Biochemist: The target is a bacterial DUF600 family protein: MTSPKDEIVFQIGNLIGQAANASVEHWDYAGFMFDTASKGGSSYLYTDGIRGSLETGNIRRELRQSFLRLRDLTQIAGDDPWIRCLAMIRFEDRALRMLFEFDDKSRWEIGPTNARDAYRIIVGDAFPEDFQ

The starting binder is an antibody Fv, numbered sequentially along each chain: VH: QVQLQQSDAELVKPGASVKISCKASGYKFTKFSMHWAKQKPEQGLEWIGYIYPLSGVTKYNEKFKGKATLTADKSSSTAYMQLNSLTSEDSAVYFCKRGPIDHWGQGTTLTVSS VL: DIQMTQSPASLSVSVGETVTITCRASENIEDNVAWYQQKQGKSPQLLVYAASLLGDGVPSRFSGSGSGTQYSLKINSLQSEDFGSYYCQHYDIEQATFGGGTRLEIK

The predicted pose of the binder on its target:
Amino acid sequence: MTSPKDEIVFQIGNLIGQAANASVEHWDYAGFMFDTASKGGSSYLYTDGIRGSLETGNIRRELRQSFLRLRDLTQIAGDDPWIRCLAMIRFEDRALRMLFEFDDKSRWEIGPTNARDAYRIIVGDAFPEDFQ
Amino acid sequence: QVQLQQSDAELVKPGASVKISCKASGYKFTKFSMHWAKQKPEQGLEWIGYIYPLSGVTKYNEKFKGKATLTADKSSSTAYMQLNSLTSEDSAVYFCKRGPIDHWGQGTTLTVSS
Amino acid sequence: DIQMTQSPASLSVSVGETVTITCRASENIEDNVAWYQQKQGKSPQLLVYAASLLGDGVPSRFSGSGSGTQYSLKINSLQSEDFGSYYCQHYDIEQATFGGGTRLEIK
Repeated sequence: MTSPKDEIVFQIGNLIGQAANASVEHWDYAGFMFDTASKGGSSYLYTDGIRGSLETGNIRRELRQSFLRLRDLTQIAGDDPWIRCLAMIRFEDRALRMLFEFDDKSRWEIGPTNARDAYRIIVGDAFPEDFQ
Repeated sequence: QVQLQQSDAELVKPGASVKISCKASGYKFTKFSMHWAKQKPEQGLEWIGYIYPLSGVTKYNEKFKGKATLTADKSSSTAYMQLNSLTSEDSAVYFCKRGPIDHWGQGTTLTVSS
Repeated sequence: DIQMTQSPASLSVSVGETVTITCRASENIEDNVAWYQQKQGKSPQLLVYAASLLGDGVPSRFSGSGSGTQYSLKINSLQSEDFGSYYCQHYDIEQATFGGGTRLEIK
């Protein structure tokens, strides 16, 4: 019997994986960074270290609701909840990594000053063993 | 040190087929796509296509669909390009390349003559 | 399909001069541009990727710039070893496209 948290984690993974499969024929990594302040975030798709477009429009509402549900299920009484979550799937072995940030509002923030490092920042955090 | 070692130059007759190999070493063969390019003397580079060895997914420049077939053998870390129905227009140097950006093979010269 | 228009097709210049080679893409390619140098009889060598990032070991006299549909390679204070052919390349997950090339010759 899987826990409600496990069920939500699997659903987030399935949504991202299916969006990635619909976006390109081959991908190495796909993921989503959810930001609680905006109740949204950024999608990621990588092949050969090149960023592609992860088409999430049809699933964005369900994805948001799943991340918010995950936040509720991971909340520990008396502690602050996480403020950012990075979910990343590696195609090679279907590994799903979930990383939670509780304090740094800028973690995984990608903009003009660091866009060229986005692959290392995002995928490097989720799968650091692939960057050794 | 990434190395891509291509097969030797080929001299073939029109109408024949040829299979050029590209043996990879110094990295995990299944982690990267393998690209192929054509260069005729005094002309530029043309992208032929790629294969991703892990999944077998291929993509071809429309110009080379039906002319080139890309395959990969994971057990030997070797990518292959077969060129069919050869004509003099296929005489060129062919390169393999790891991924979209860098690490080129040394090139394989193909000469098609009667 | 993306088209890359490279200019000029050839240049005749002297050592010490500054050279600019340009590529125009048929649509916005979001900095997915590489530049290569090729000496006669050799494989191409990476100079620049992601429009402006120098490849490993590439001298700082080479620089890339541009955005959107317009991209440039600049060679400051040309050296004798810089003569050869230069190519731009667009790349993405689905395809790659080379520019027509620029032959850089000694004056």

Where do they meet?

Structural biologist: Mostly on target loops. VH K28 and VH K31 form salt bridges with target E92, the latter also with target D130. VH S33 hydrogen-bonds to target D48, and CDR-H2 covers target H26. VL Y91 and VL I93 meet target I50, while VL L53 rests against target R116. All structures and outcomes here are computed, with no experiment behind them.

Biochemist: Would the VL Y91L + VL D92M mutant be preferred over this starting baseline?

Structural biologist: No, the baseline is predicted to bind better. VL Y91 lies against target I50, which VL D92 only grazes. Losing the aromatic ring may matter, but the mutant cannot be placed reliably, so its contacts are unknown.

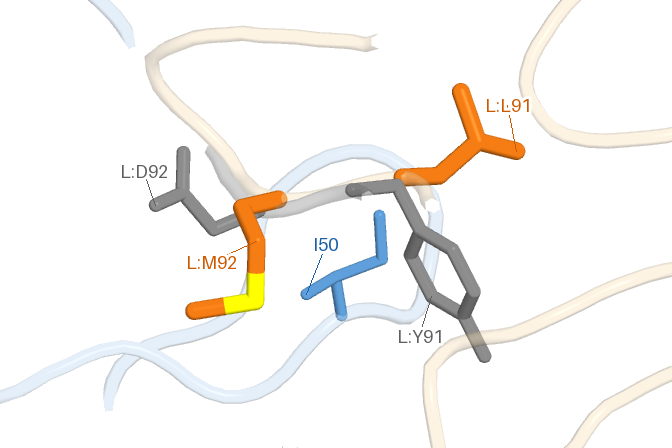
VL Y91L + VL D92M beside target I50, with old side chains gray, new ones orange and target residues blue. Dashes in these pictures mark polar contacts in a single prediction; the discussion ignores those that don't recur across predictions.

Biochemist: Does VH Y52H + VL E94K leave affinity intact?

Structural biologist: Predicted affinity actually rises, making this the baseline. At VH 52, tyrosine packs against target H26 and D48; histidine concentrates on H26 and adds a hydrogen bond, plausibly a better polar match. VL 94 stays peripheral, while VL I93 gains contact with target G52. Either edit could be responsible.

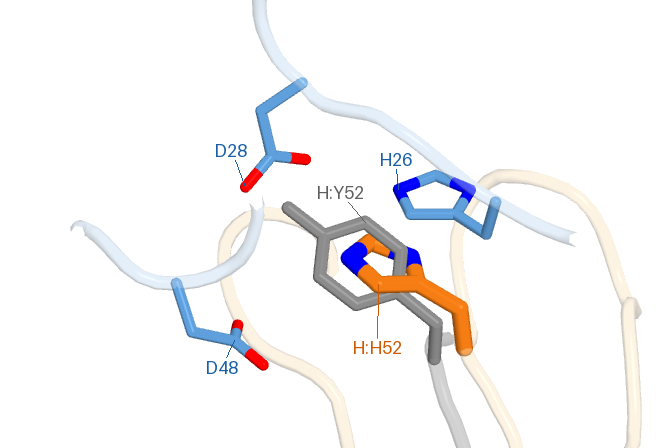
VH Y52H with target H26, D28 and D48.

Biochemist: What does VH L54F + VL I93L do to the strength of the complex?

Structural biologist: It weakens the modelled complex. VH L54 touches target F91 and E92, whereas phenylalanine keeps only E92. Leucine at VL 93 retains target V24, T47, I50 and G52 and adds L45, so the lost hydrophobic contact on VH is the more visible suspect.

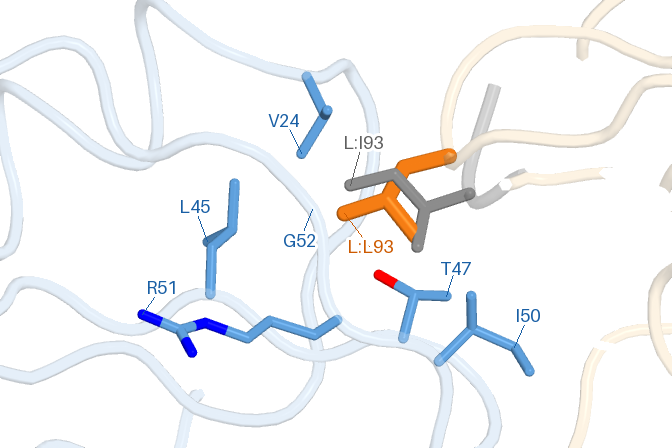
VL I93L among target V24, L45, T47, I50 and G52.

Biochemist: Does the VH M34I + VL A96V mutant bind more tightly or more loosely?

Structural biologist: More tightly, by prediction, and both edits carry forward. Neither position has a steady target contact before or after, so contacts don't explain it. The beta-branched side chains might steady the binding loops from behind.

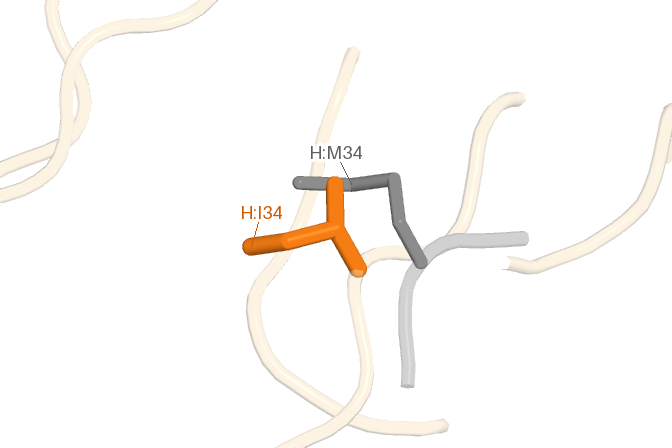
VH M34I, with no target residue close enough to draw.

Biochemist: Does VH K31N + VL A50Y hurt or help?

Structural biologist: It hurts predicted binding. VH K31 bridges to target E92 and D130, despite the nearby positive charge of target R90; short, neutral asparagine loses both bridges. Tyrosine at VL 50 still touches target R116, but the backbone hydrogen bond seen with alanine disappears. Both losses could contribute.

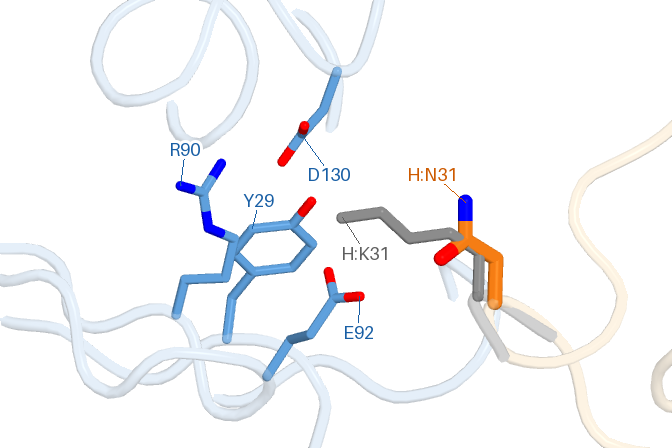
VH K31N with target Y29, R90, E92 and D130.

Biochemist: Would VH P100N + VL I93T be preferred over the baseline?

Structural biologist: No, the baseline is expected to bind far better. VH P100 sits against target D48 and I50, and VL I93 against target V24, L45, T47 and G52. The mutant has no trustworthy placement; making both side chains polar may undermine that packing.

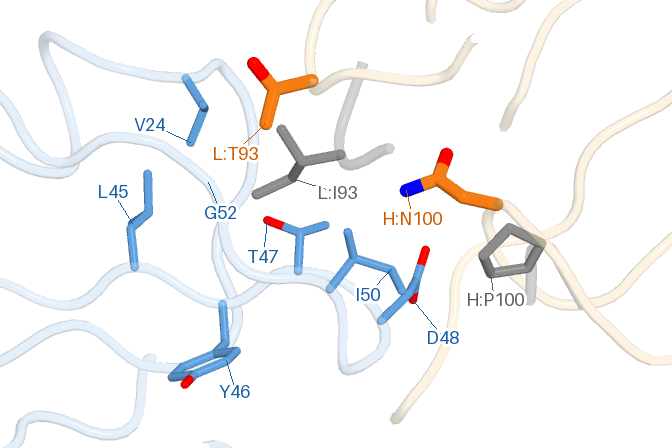
VH P100N + VL I93T near target V24, L45, T47, D48 and I50.

Biochemist: Is affinity unchanged by VH F32W + VH S55E?

Structural biologist: No, computed affinity increases, and this becomes the baseline. The larger tryptophan packs against target D48, which phenylalanine hardly reaches. VH 55 trades its hydrogen bond to target H26 for packing against target F91. Elsewhere, VH K59 meets target E25, and VL K94 hydrogen-bonds to the backbone of target S23. Broader coverage may explain the pair's gain.

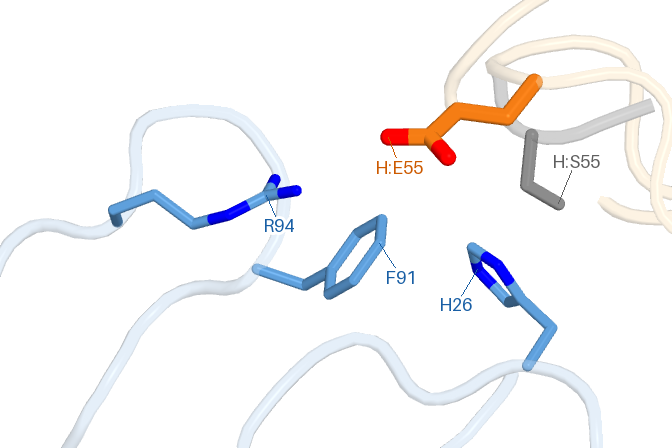
VH S55E with target H26, F91 and R94.

Biochemist: How does VH G99H + VL S52Q affect the complex's strength?

Structural biologist: It weakens it greatly in the prediction. Yet glancing contacts become closer ones: histidine meets target D48 and I50, glutamine meets target R116, and VH P100 gains target I50. The contacts don't account for the drop; perhaps CDR-H3 needs glycine's backbone freedom.

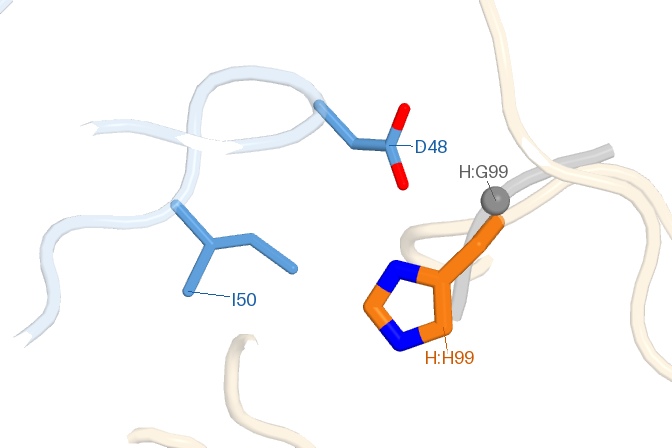
VH G99H beside target D48 and I50.

Biochemist: Is binding tighter or looser with VH L54Y + VL L53D?

Structural biologist: Looser, as modelled. Tyrosine hydrogen-bonds to the backbone of target E92 but loses leucine's contact with target F91. Aspartate keeps the packing against target R116 and adds a salt bridge. The new polar bonds may not repay the cost of shedding water and hydrophobic contact.

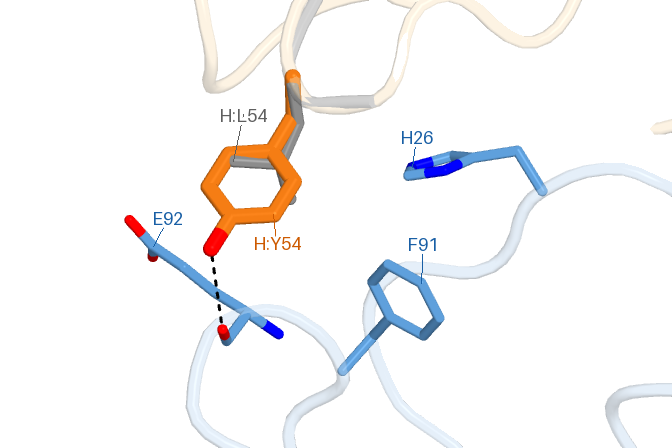
VH L54Y with target H26, F91 and E92.

Biochemist: Does VH H52T + VL I93M help or hurt?

Structural biologist: It hurts predicted binding severely, and no dependable binding geometry emerges. The edits replace the histidine bonded to target H26 and the isoleucine nestled among target V24, L45, T47, I50 and G52. Threonine may be too short, or methionine too flexible.

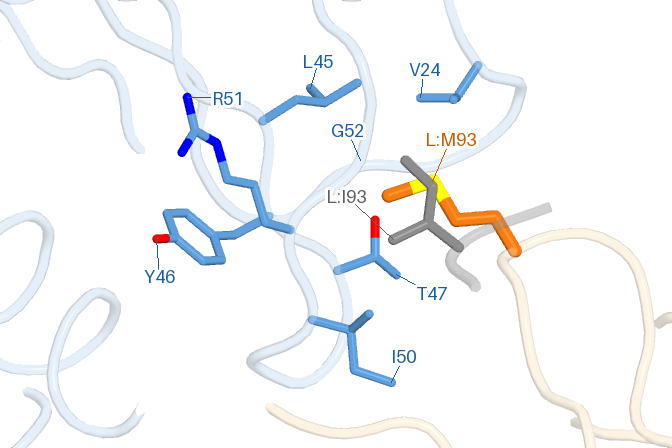
VL I93M among target V24, L45, T47, I50 and G52.

Biochemist: Would VL L53R + VL I93A engage the target better than the baseline?

Structural biologist: No, the prediction prefers the baseline. Arginine keeps contact with target R116 and bridges to target D117; VL D31 gains a bridge to target R116, and VL K94 meets target V24. But alanine only skims the patch isoleucine fills, a loss that may outweigh those gains.

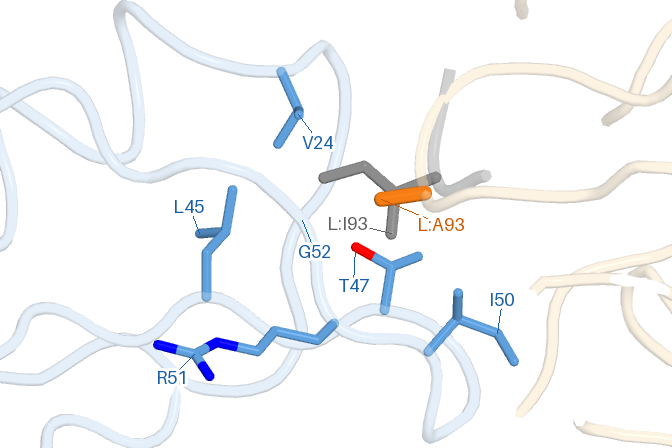
VL I93A facing target V24, T47, I50, R51 and G52.

Biochemist: Does affinity hold with VH Y50R + VL I93S?

Structural biologist: No, computed affinity drops. Arginine bridges to target E25, which tyrosine merely brushes, but VH K59 loses its own bridge there, suggesting little net gain. Small, polar serine gives up isoleucine's packing, and VL K94 loses its bond to target S23.

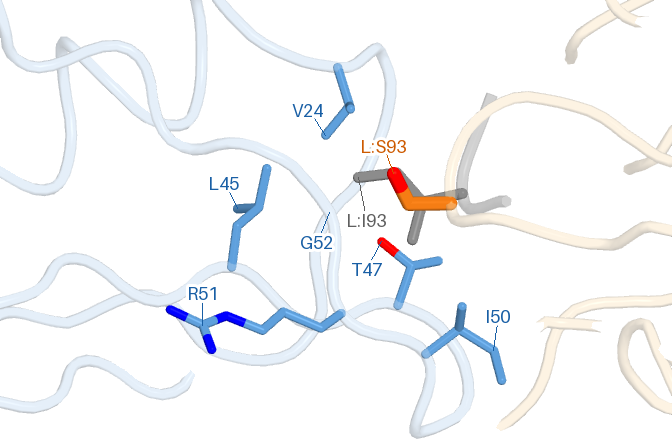
VL I93S near target V24, T47 and G52.

Biochemist: What does VH K28R + VL I93F do to the complex?

Structural biologist: It is predicted to weaken it. Arginine preserves the bridge to target E92. Phenylalanine keeps target V24 and G52 and reaches R51, but leaves L45, T47 and I50, suggesting a shape mismatch. Contacts with target E25 and S23 also go, although VH K31 gains target Y29 and VH P100 gains target I50.

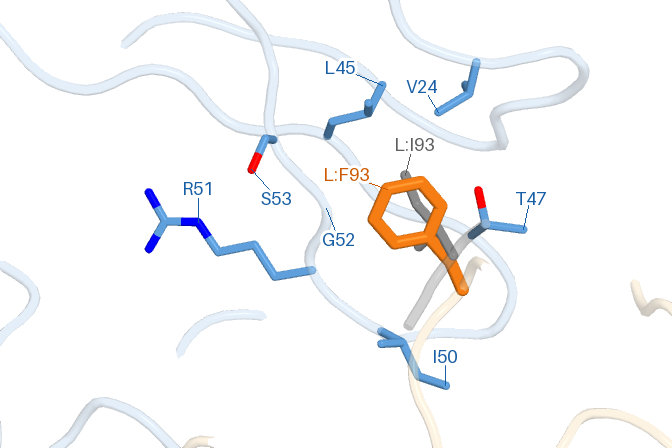
VL I93F with target V24, L45, T47, I50, R51 and G52.

Biochemist: Does the VH L54V + VH P100A mutant bind more tightly or more loosely?

Structural biologist: More loosely, according to the prediction. Valine retains target F91 and E92, while alanine scarcely reaches target D48, where proline packs. Losing proline's contact or rigidity is a plausible cause, though valine may contribute.

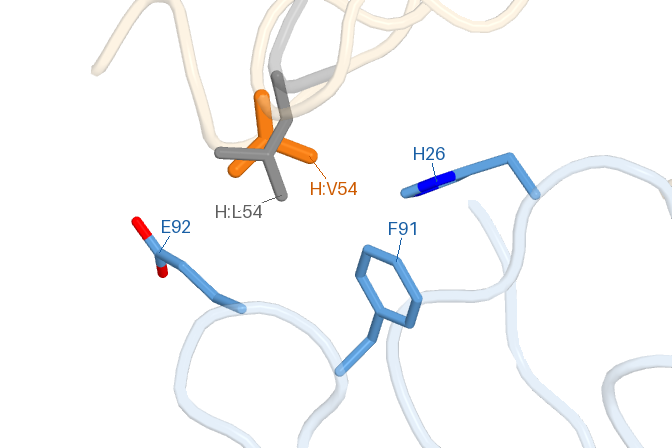
VH L54V with target H26, F91 and E92.

Biochemist: Which design comes out best overall?

Structural biologist: The one carrying VH F32W + VH M34I + VH Y52H + VH S55E + VL E94K + VL A96V. It is predicted to bind far better than the start, with moderate confidence in its interface: VH: QVQLQQSDAELVKPGASVKISCKASGYKFTKWSIHWAKQKPEQGLEWIGYIHPLEGVTKYNEKFKGKATLTADKSSSTAYMQLNSLTSEDSAVYFCKRGPIDHWGQGTTLTVSS VL: DIQMTQSPASLSVSVGETVTITCRASENIEDNVAWYQQKQGKSPQLLVYAASLLGDGVPSRFSGSGSGTQYSLKINSLQSEDFGSYYCQHYDIKQVTFGGGTRLEIK

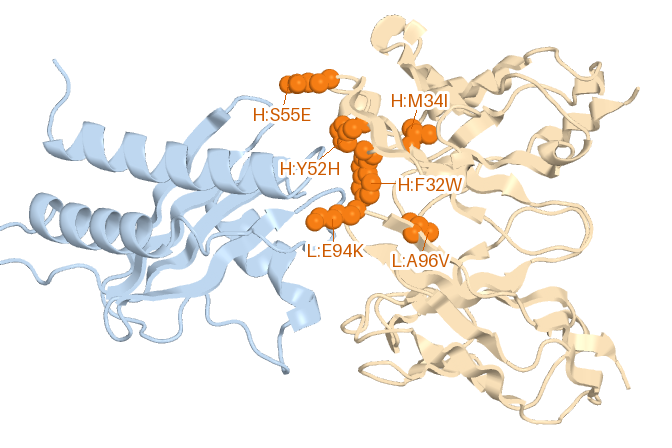
The final complex, target pale blue and binder pale orange, with side chains that differ from the start as orange spheres.

Biochemist: So what does this target want from a binder?

Structural biologist: The predictions favor positive charges at VH 28, 31 and 59, facing the target's acidic E92, D130 and E25. They favor VH W32, VH S33 and VH P100 around target D48, a hydrogen-bonding VH H52 at target H26, and VH L54 with VH E55 against target F91. VL Y91 and VL I93 supply hydrophobic packing around target I50, VL K94 reaches the backbone of target S23, and VH I34 and VL V96 may give indirect support.

They disfavor replacing VL I93, putting aromatics at VH 54, neutralizing VH K31, or disturbing VH G99 and VH P100. Because the edits come in pairs, each single-position preference is an inference. Added contacts or salt bridges do not guarantee better predicted binding, especially when existing packing is lost.